Researcher: The target is 8-oxo-dGTP diphosphatase from Dictyostelium.

Target sequence: MKNEIKKRVEVSVGIIENDKNEILICKRNKKGDHLYGLFEFPGGKIEKDETPIDCLIRELYEEVDIILSTSTTSTATATTTPSPSNLSNHNSMIKLIEIVEFEFKEIICNIHFFKVNLQQNIKPKPKENQPMFWIKKTELNYLQFPEPNKDIIQLLNQNKI

Starting minibinder: MIYSKLLAKARELRRAGMSKRETDRYLMAFLRSDEGKRLREAENLPLSQGYYYVFSIIREVFPDEEDSQ

A model of the two together, with the target as the first chain:
Amino acid sequence: MKNEIKKRVEVSVGIIENDKNEILICKRNKKGDHLYGLFEFPGGKIEKDETPIDCLIRELYEEVDIILSTSTTSTATATTTPSPSNLSNHNSMIKLIEIVEFEFKEIICNIHFFKVNLQQNIKPKPKENQPMFWIKKTELNYLQFPEPNKDIIQLLNQNKI
Amino acid sequence: MIYSKLLAKARELRRAGMSKRETDRYLMAFLRSDEGKRLREAENLPLSQGYYYVFSIIREVFPDEEDSQ
């Protein structure tokens, strides 16, 4: 008798801060869940053969049009930047902050939270018609986020990350 | 060379009427397929660098139009 080995899902999430010390958040689109309307950070499920960072790179491009690049000018335009150099030093801009395991009813979700510090002039764009906002760290507590985000929200509010 | 394969495929898919969004998803999924993995390993290419190839190819094949999509 097998019993109760819940399916495990791995997720990467980007905590994205701009040069004004604001955090990028999105609002969940309507999907038939009573919890829609909650805020969330961009991210998604880690796919086969992806590392958590591979997933982050893909999801930031797919959802908010962020492409991390290094150029001789150190300037990046997130939505329209061609990156012909093929050089990217995204590891210096990305830091793993915390991994949170959270048990939902049907799955166990393992969430990799990454901090990403954006250079000036990067302007993310919603690519999935999701509402998207820059918010001050001290104002995150006024918004409703899913429970697994609580520790990250507290750390941001205290300016510890 | 995986870059030239991705570029040729992107052009083929555009000619077949695929959108920019459909094409970038296709190419990134190809990179994760068994064949994509084999080609990447032959060049010692990390998956993330493969993704950056796709980002560059998509901008080339679907010319920049102020992202009206």

Modeller: All structures and binding outcomes here are computed predictions, not measurements.

Researcher: What does mutating the binder's leucine 47 to arginine, in helix 4, do to affinity?

Modeller: It is predicted to reduce it. Leu47 rests against the target's Glu50 and Asp54. Arginine gains a salt bridge to Glu47 and a hydrogen bond to the Lys48 backbone, but brings its charge near the target's Arg58. The binder shifts, and its Tyr51 leaves Asp54. Repulsion and disturbed packing may outweigh the new bonds, so Leu47 stays.

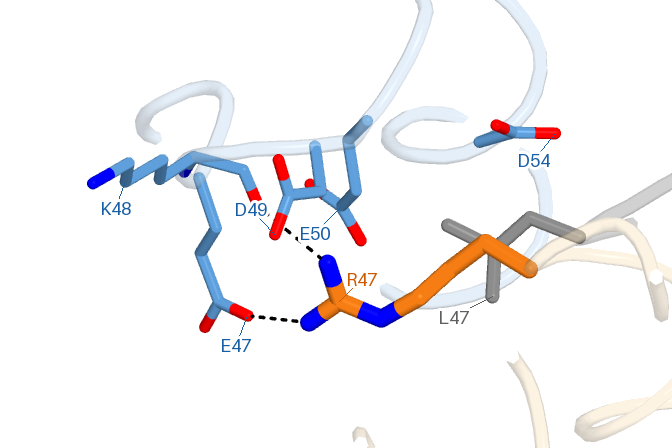
Leucine 47 to arginine near Glu47, Glu50 and Asp54, with the old side chain gray, the new one orange and target residues blue. In every panel, a dashed line is a polar contact in that particular model; a bond that most other predictions lack is treated as absent in the text.

Researcher: Does tyrosine 51 to methionine, in the same helix, leave binding unchanged?

Modeller: No, predicted binding falls sharply. Tyr51 hydrogen-bonds to the target's Glu50 and lies against Asp54, Ile57 and Arg58. With methionine, the binder has no reliable placement. The site probably needs the broad ring, its hydroxyl, or both.

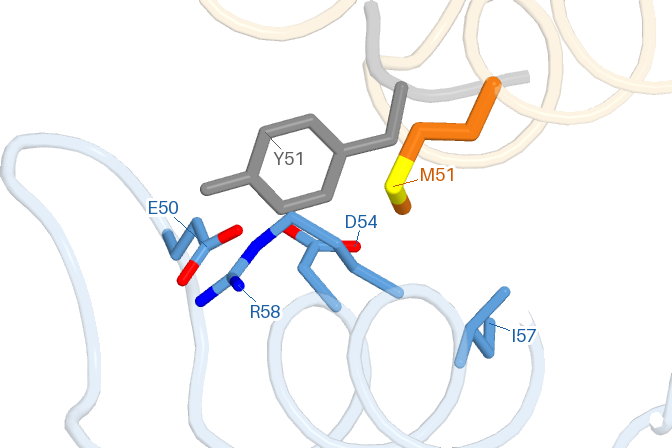
Tyrosine 51 to methionine, with target Glu50, Asp54, Ile57 and Arg58.

Researcher: What's the effect of methionine 28 to glycine, arginine 32 to lysine, glutamate 66 to arginine and aspartate 67 to leucine together?

Modeller: Strongly negative in the prediction, with no dependable complex. In binder helix 2, Met28 covers the target's Arg58, Tyr61 and Glu62, while Arg32 pairs with Glu50. Glycine removes that packing and tends to weaken helices, which could outweigh any relief from removing binder Asp67's charge near target Asp65. The mutations can't be judged separately.

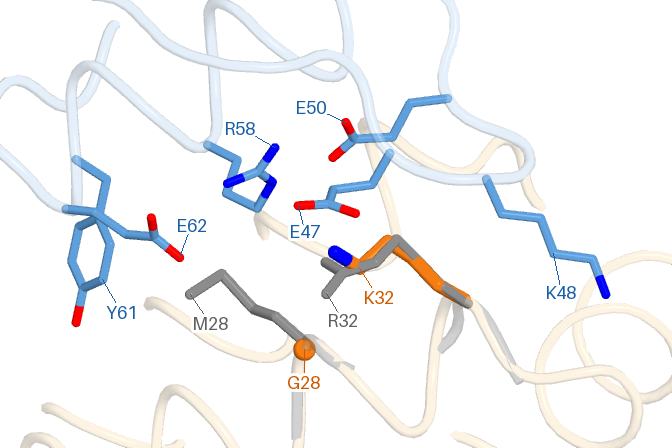
Arginine 32 to lysine and methionine 28 to glycine, laid onto the earlier pose near target Glu50, Arg58 and Tyr61.

Researcher: Which direction does binding move with lysine 37 to asparagine, glutamine 49 to phenylalanine, tyrosine 51 to arginine and tyrosine 53 to arginine?

Modeller: Far downward, by prediction. The binder sits differently, and none of the new residues keeps a steady contact. Lys37, in helix 3, loses its salt bridge to the target's Asp49, and Tyr51's contacts vanish. Losing that tyrosine is a plausible cause, since replacing it alone is so costly.

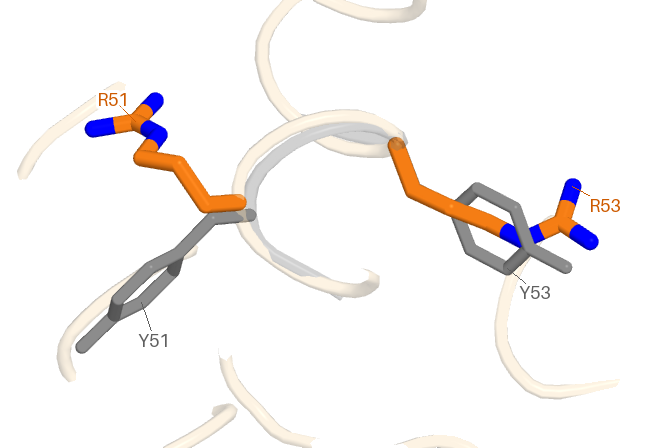
Tyrosines 51 and 53 to arginine, with the old binder laid onto the new pose and no target residue close enough to draw.

Researcher: What do arginine 32 to leucine and aspartate 64 to glutamate do to affinity?

Modeller: They greatly reduce predicted affinity, leaving the binder's position uncertain. Asp64, in helix 4, has no steady partner, so suspicion falls on Arg32. Leucine removes a positive charge near the target's Arg58, but cannot form the salt bridge with Glu50.

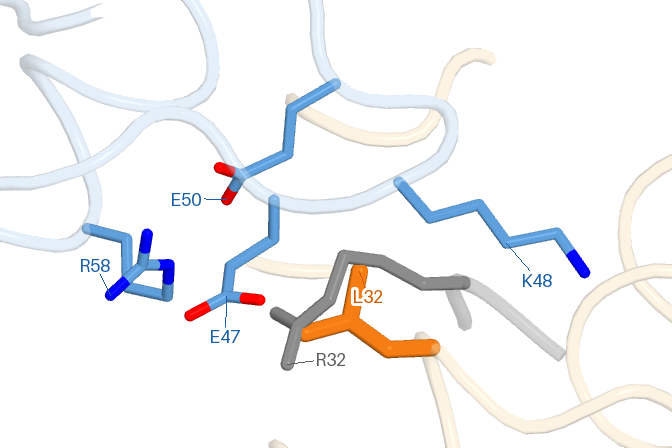
Arginine 32 to leucine, with target Glu47, Lys48, Glu50 and Arg58.

Researcher: Does aspartate 24 to alanine, in helix 2, leave binding unchanged?

Modeller: No, predicted binding goes up. Asp24 touches and hydrogen-bonds to the target's Tyr61, whereas alanine only grazes it, so contacts alone don't explain the gain. Alanine favors helices and may avoid the cost of stripping water from a carboxylate. This becomes the best design so far, and Ala24 carries forward.

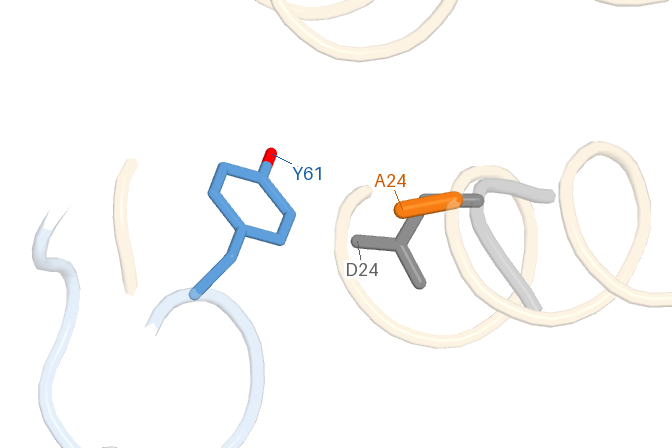
Aspartate 24 to alanine beside target Tyr61.

Researcher: What's the effect of glutamine 49 to leucine with serine 56 to leucine, both in helix 4?

Modeller: Strongly negative, as modelled. Gln49 brushes the target's Pro82, and its replacement settles against Leu87. Position 56 has no steady contact before or after. Meanwhile, binder Tyr51 loses the target's Ile57. The added bulk may disturb how the helix sits, though these contacts hardly explain so large a drop.

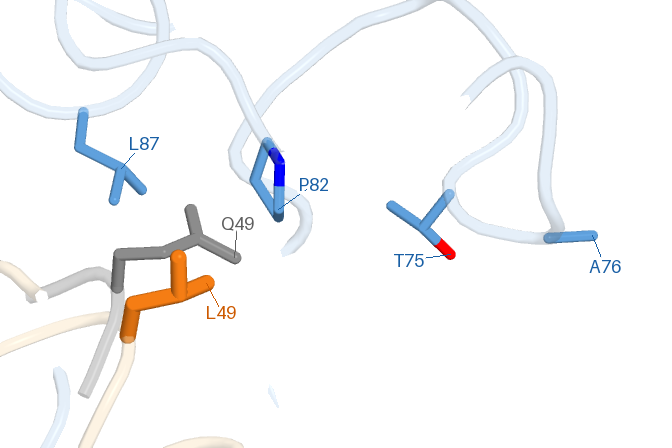
Glutamine 49 to leucine, with target Thr75, Ala76, Pro82 and Leu87.

Researcher: Which way does binding move with arginine 21 to lysine, alanine 24 to lysine, lysine 37 to arginine and glutamate 43 to glycine?

Modeller: The prediction is steeply downward, with no settled arrangement. In the best design so far, Arg21 and Lys37 form salt bridges with the target's Glu128 and Asp49. Their replacements keep the charge but change its reach. Lysine at 24 might also crowd the target's Tyr61, and glycine might loosen helix 3.

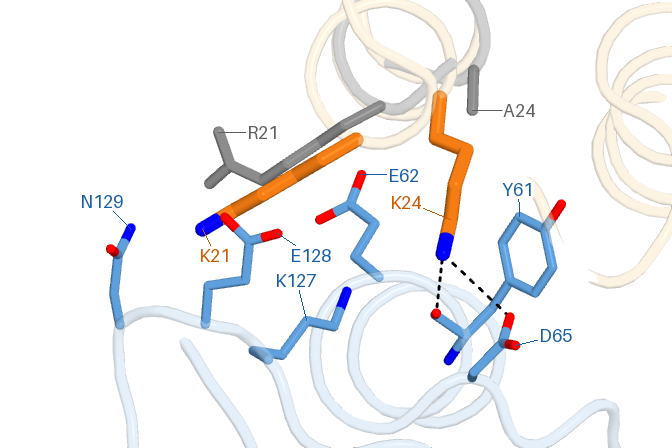
Alanine 24 and arginine 21 to lysine, near target Tyr61, Glu62, Lys127 and Glu128.

Researcher: What do methionine 28 to tryptophan and tyrosine 53 to glutamine do to affinity?

Modeller: They are expected to reduce it greatly, and no convincing complex emerges. Tryptophan may be too large for Met28's place against the target's Arg58, Tyr61 and Glu62. Tyr53, in helix 4, only skims the target's Thr79 and Thr80, but its loss could contribute.

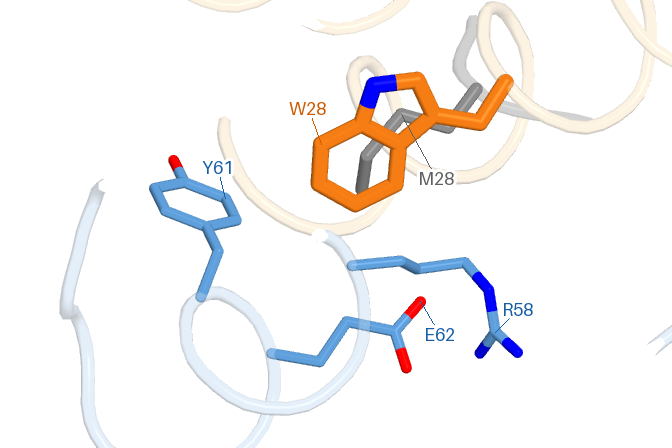
Methionine 28 to tryptophan, with target Arg58, Tyr61 and Glu62.

Researcher: Do arginine 32 to asparagine and glutamate 66 to valine leave binding unchanged?

Modeller: No, computed binding drops a long way. Short, neutral asparagine only grazes the target loop from Glu47 to Glu50, giving up Arg32's salt bridge. Valine loses the one that Glu66, near the binder's end, makes here with the target's Lys125. The binder shifts and its Tyr52 reaches Thr70, apparently too little compensation.

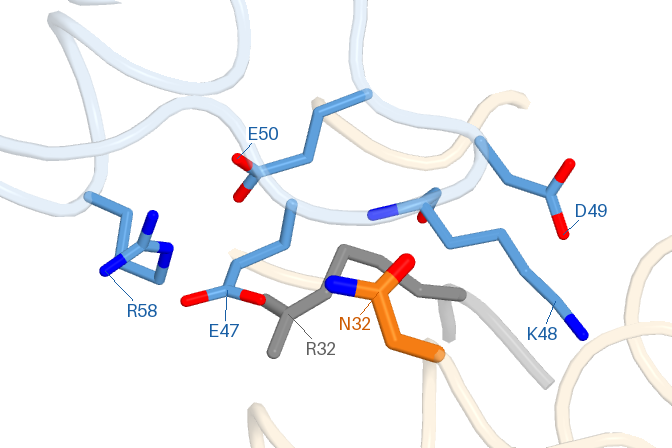
Arginine 32 to asparagine, with target Glu47 to Glu50 and Arg58.

Researcher: What's the effect of methionine 28 to lysine with arginine 59 to lysine?

Modeller: Strongly negative in the prediction, and the binder can't be placed with confidence. Arg59, in helix 4, makes only slight contact with the target's Ile67. The likelier cause is position 28, where a positive charge replaces a nonpolar side chain beside the target's Arg58.

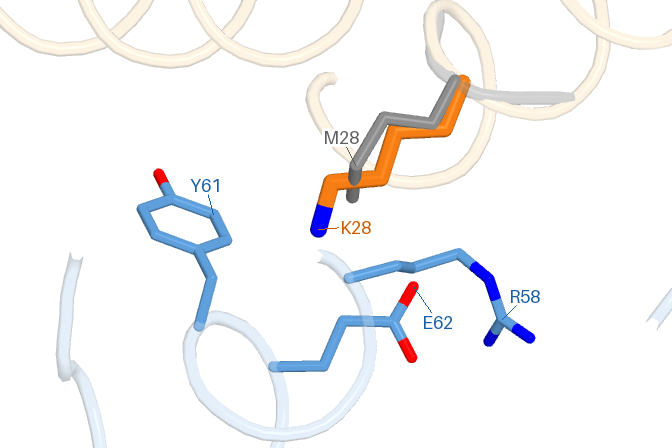
Methionine 28 to lysine, laid onto the earlier pose with target Arg58, Tyr61 and Glu62.

Researcher: Which direction does binding move with glutamate 43 to tyrosine and tyrosine 52 to methionine?

Modeller: Downward, by prediction. Tyr52, in helix 4, lies against the target's Ile57, Ile67 and Leu68 and hydrogen-bonds to the Leu68 backbone. In a shifted complex, methionine keeps Ile57 and reaches Ser69, but loses the rest. That probably matters more than losing Glu43's faint contact with the target's Thr79.

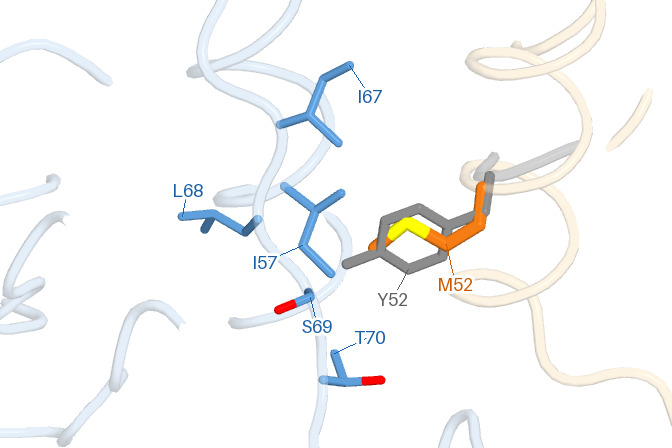
Tyrosine 52 to methionine, with target Ile57 and Ile67 to Thr70.

Researcher: What do methionine 28 to phenylalanine, serine 48 to arginine, proline 63 to alanine and glutamate 66 to aspartate do to affinity?

Modeller: They raise predicted affinity. Phe28 covers the same target residues as methionine, now with a flat ring. In helix 4, Ser48 only brushes the target's Asp54 and Ile57, whereas Arg48 forms a salt bridge with Asp54, hydrogen-bonds to Thr51 and lies along Ile53 and Ile57. Ala63 and Asp66 have no steady partners. The binder shifts, losing its salt bridges to Asp49 and Lys125. Arg48 and Phe28 plausibly make up for that, though neither is tested alone. All four carry forward in the best design so far.

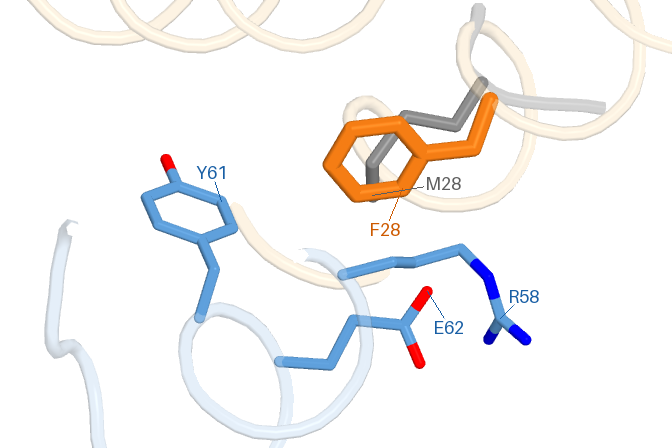
Methionine 28 to phenylalanine, with target Arg58, Tyr61 and Glu62.

Researcher: Do alanine 24 to leucine, phenylalanine 28 to tyrosine, lysine 37 to leucine and glutamine 49 to glutamate leave binding unchanged?

Modeller: No, predicted binding goes down. Tyr28 hydrogen-bonds to the target's Arg58 backbone but leaves Tyr61 and Glu62, which Leu24 now touches. Binder Arg32 also loses its salt bridge to Glu50. Positions 37 and 49 make at most faint contacts. The larger residues at 24 and 28 may push helix 2 out of its favored fit.

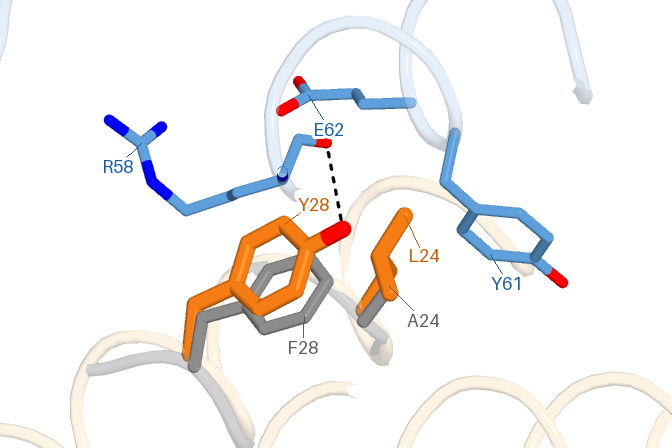
Phenylalanine 28 to tyrosine and alanine 24 to leucine, with the old binder laid onto the new pose near target Arg58, Tyr61 and Glu62.

Researcher: What's the effect of lysine 20 to arginine, arginine 21 to glutamate, arginine 32 to histidine and tyrosine 51 to asparagine?

Modeller: Strongly negative, as computed, with no trustworthy placement. Lys20 pairs with the target's Asp65 and Arg21 touches Lys127, so those changes may count. More suspect is replacing both Arg32 and Tyr51, which hold the target's Glu50, with shorter, largely uncharged side chains.

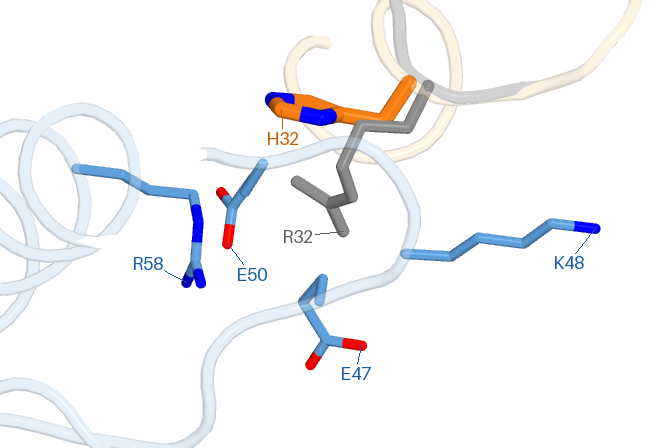
Arginine 32 to histidine, laid onto the earlier pose near target Glu47, Glu50 and Arg58.

Researcher: Which way does binding move with arginine 21 to phenylalanine, alanine 24 to glutamate, arginine 48 to glutamine and phenylalanine 55 to aspartate?

Modeller: Far downward in the prediction. The binder adopts another orientation, with none of these positions in steady contact. Glutamine cannot reproduce Arg48's salt bridge to the target's Asp54. Phe55, in helix 4, covers the target's Ile57, Tyr61 and Ile67, a hydrophobic patch likely to suit aspartate poorly.

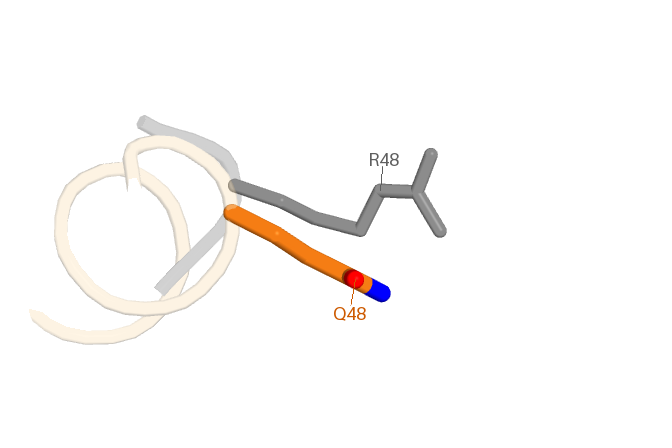
Arginine 48 to glutamine, with the old binder laid onto the new pose and no target residue within drawing range.

Researcher: What do arginine 25 to methionine, arginine 32 to lysine, tyrosine 51 to alanine and phenylalanine 55 to isoleucine do to affinity?

Modeller: They greatly reduce predicted affinity. The binder docks differently and all four positions lose their contacts, including Arg25's salt bridge to the target's Glu62. Removing the Tyr51 ring could be enough, so this says little about the other mutations individually.

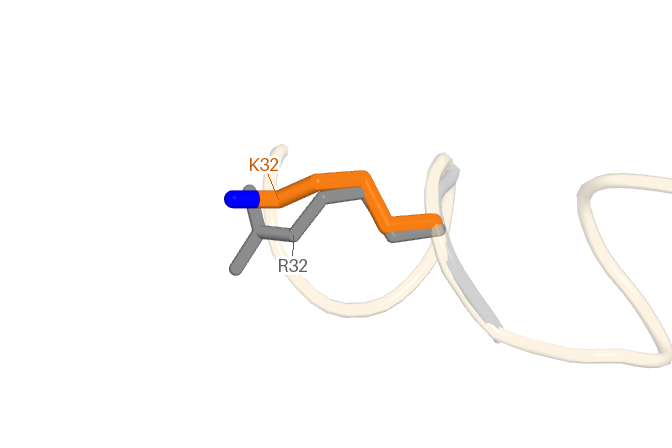
Arginine 32 to lysine, with the old binder laid onto the new pose and no target residue near enough to show.

Researcher: Do phenylalanine 55 to isoleucine and arginine 59 to glutamine leave binding unchanged?

Modeller: No, predicted binding goes up. Ile55 keeps the target's Tyr61 and Ile67 and trades Ile57 for Leu87, so this patch apparently accepts a nonpolar side chain without a ring. Where Arg59 only skims Ile67, Gln59 rests against both Ile67 and Tyr61 and hydrogen-bonds to the tyrosine. Binder Ile58 also reaches Tyr61, and Gln49 bonds to the target's Pro82 backbone. The pair probably lets helix 4 sit more snugly, and both are kept.

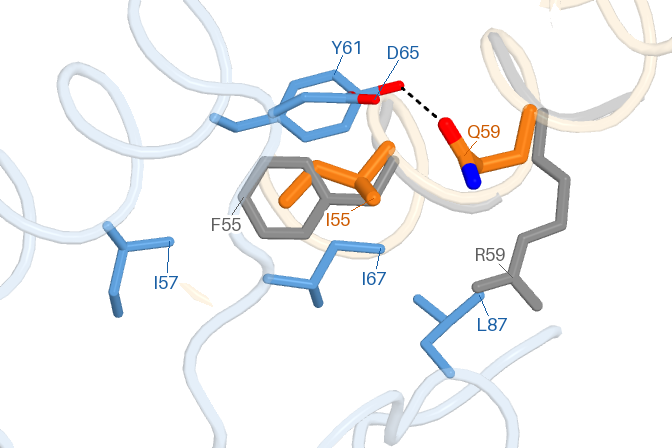
Phenylalanine 55 to isoleucine and arginine 59 to glutamine, with the old binder laid onto the new pose near target Tyr61, Ile67 and Leu87.

Researcher: Which design is best overall?

Modeller: That last one, which is predicted to bind far better than the start, with a confidently modelled interface. It carries Ala24, Phe28, Arg48, Ile55, Gln59, Ala63 and Asp66.

Final sequence: MIYSKLLAKARELRRAGMSKRETARYLFAFLRSDEGKRLREAENLPLRQGYYYVISIIQEVFADEDDSQ

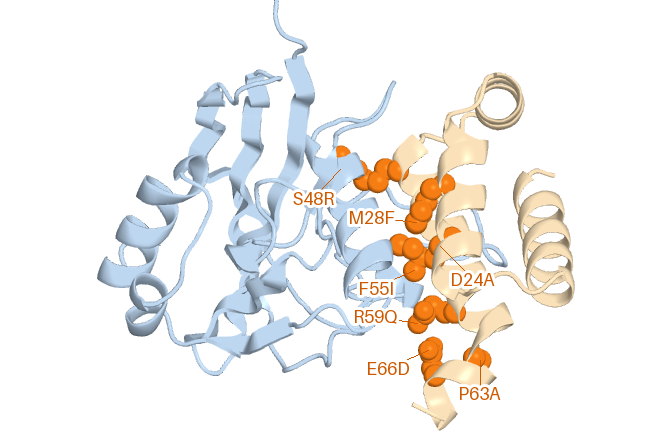
The final complex, with the target pale blue, the binder pale orange and side chains that differ from the start as orange spheres.

Researcher: What does this target want from a binder?

Modeller: The predictions favor helices 2 and 4 covering the target's stretch from Glu50 to Leu68. Binder Tyr51 has the clearest support, with its ring against Asp54 and Arg58 and a hydrogen bond to Glu50. Tyr52 similarly combines packing on Ile57 with a bond to the Leu68 backbone. Arginines at 32 and 48 suit the target's acidic Glu50 and Asp54. Around the target's Tyr61, the favored binder residues are small alanine at 24, phenylalanine at 28, nonpolar isoleucine at 55 and neutral, hydrogen-bonding glutamine at 59.

The predictions argue against replacing Tyr51 or putting arginine at 47, near the target's Arg58. With less certainty, since these mutations come in groups, they also disfavor replacing Arg32 or Tyr52, large residues at 24, aspartate at 55, and glycine, lysine, tyrosine or tryptophan at 28.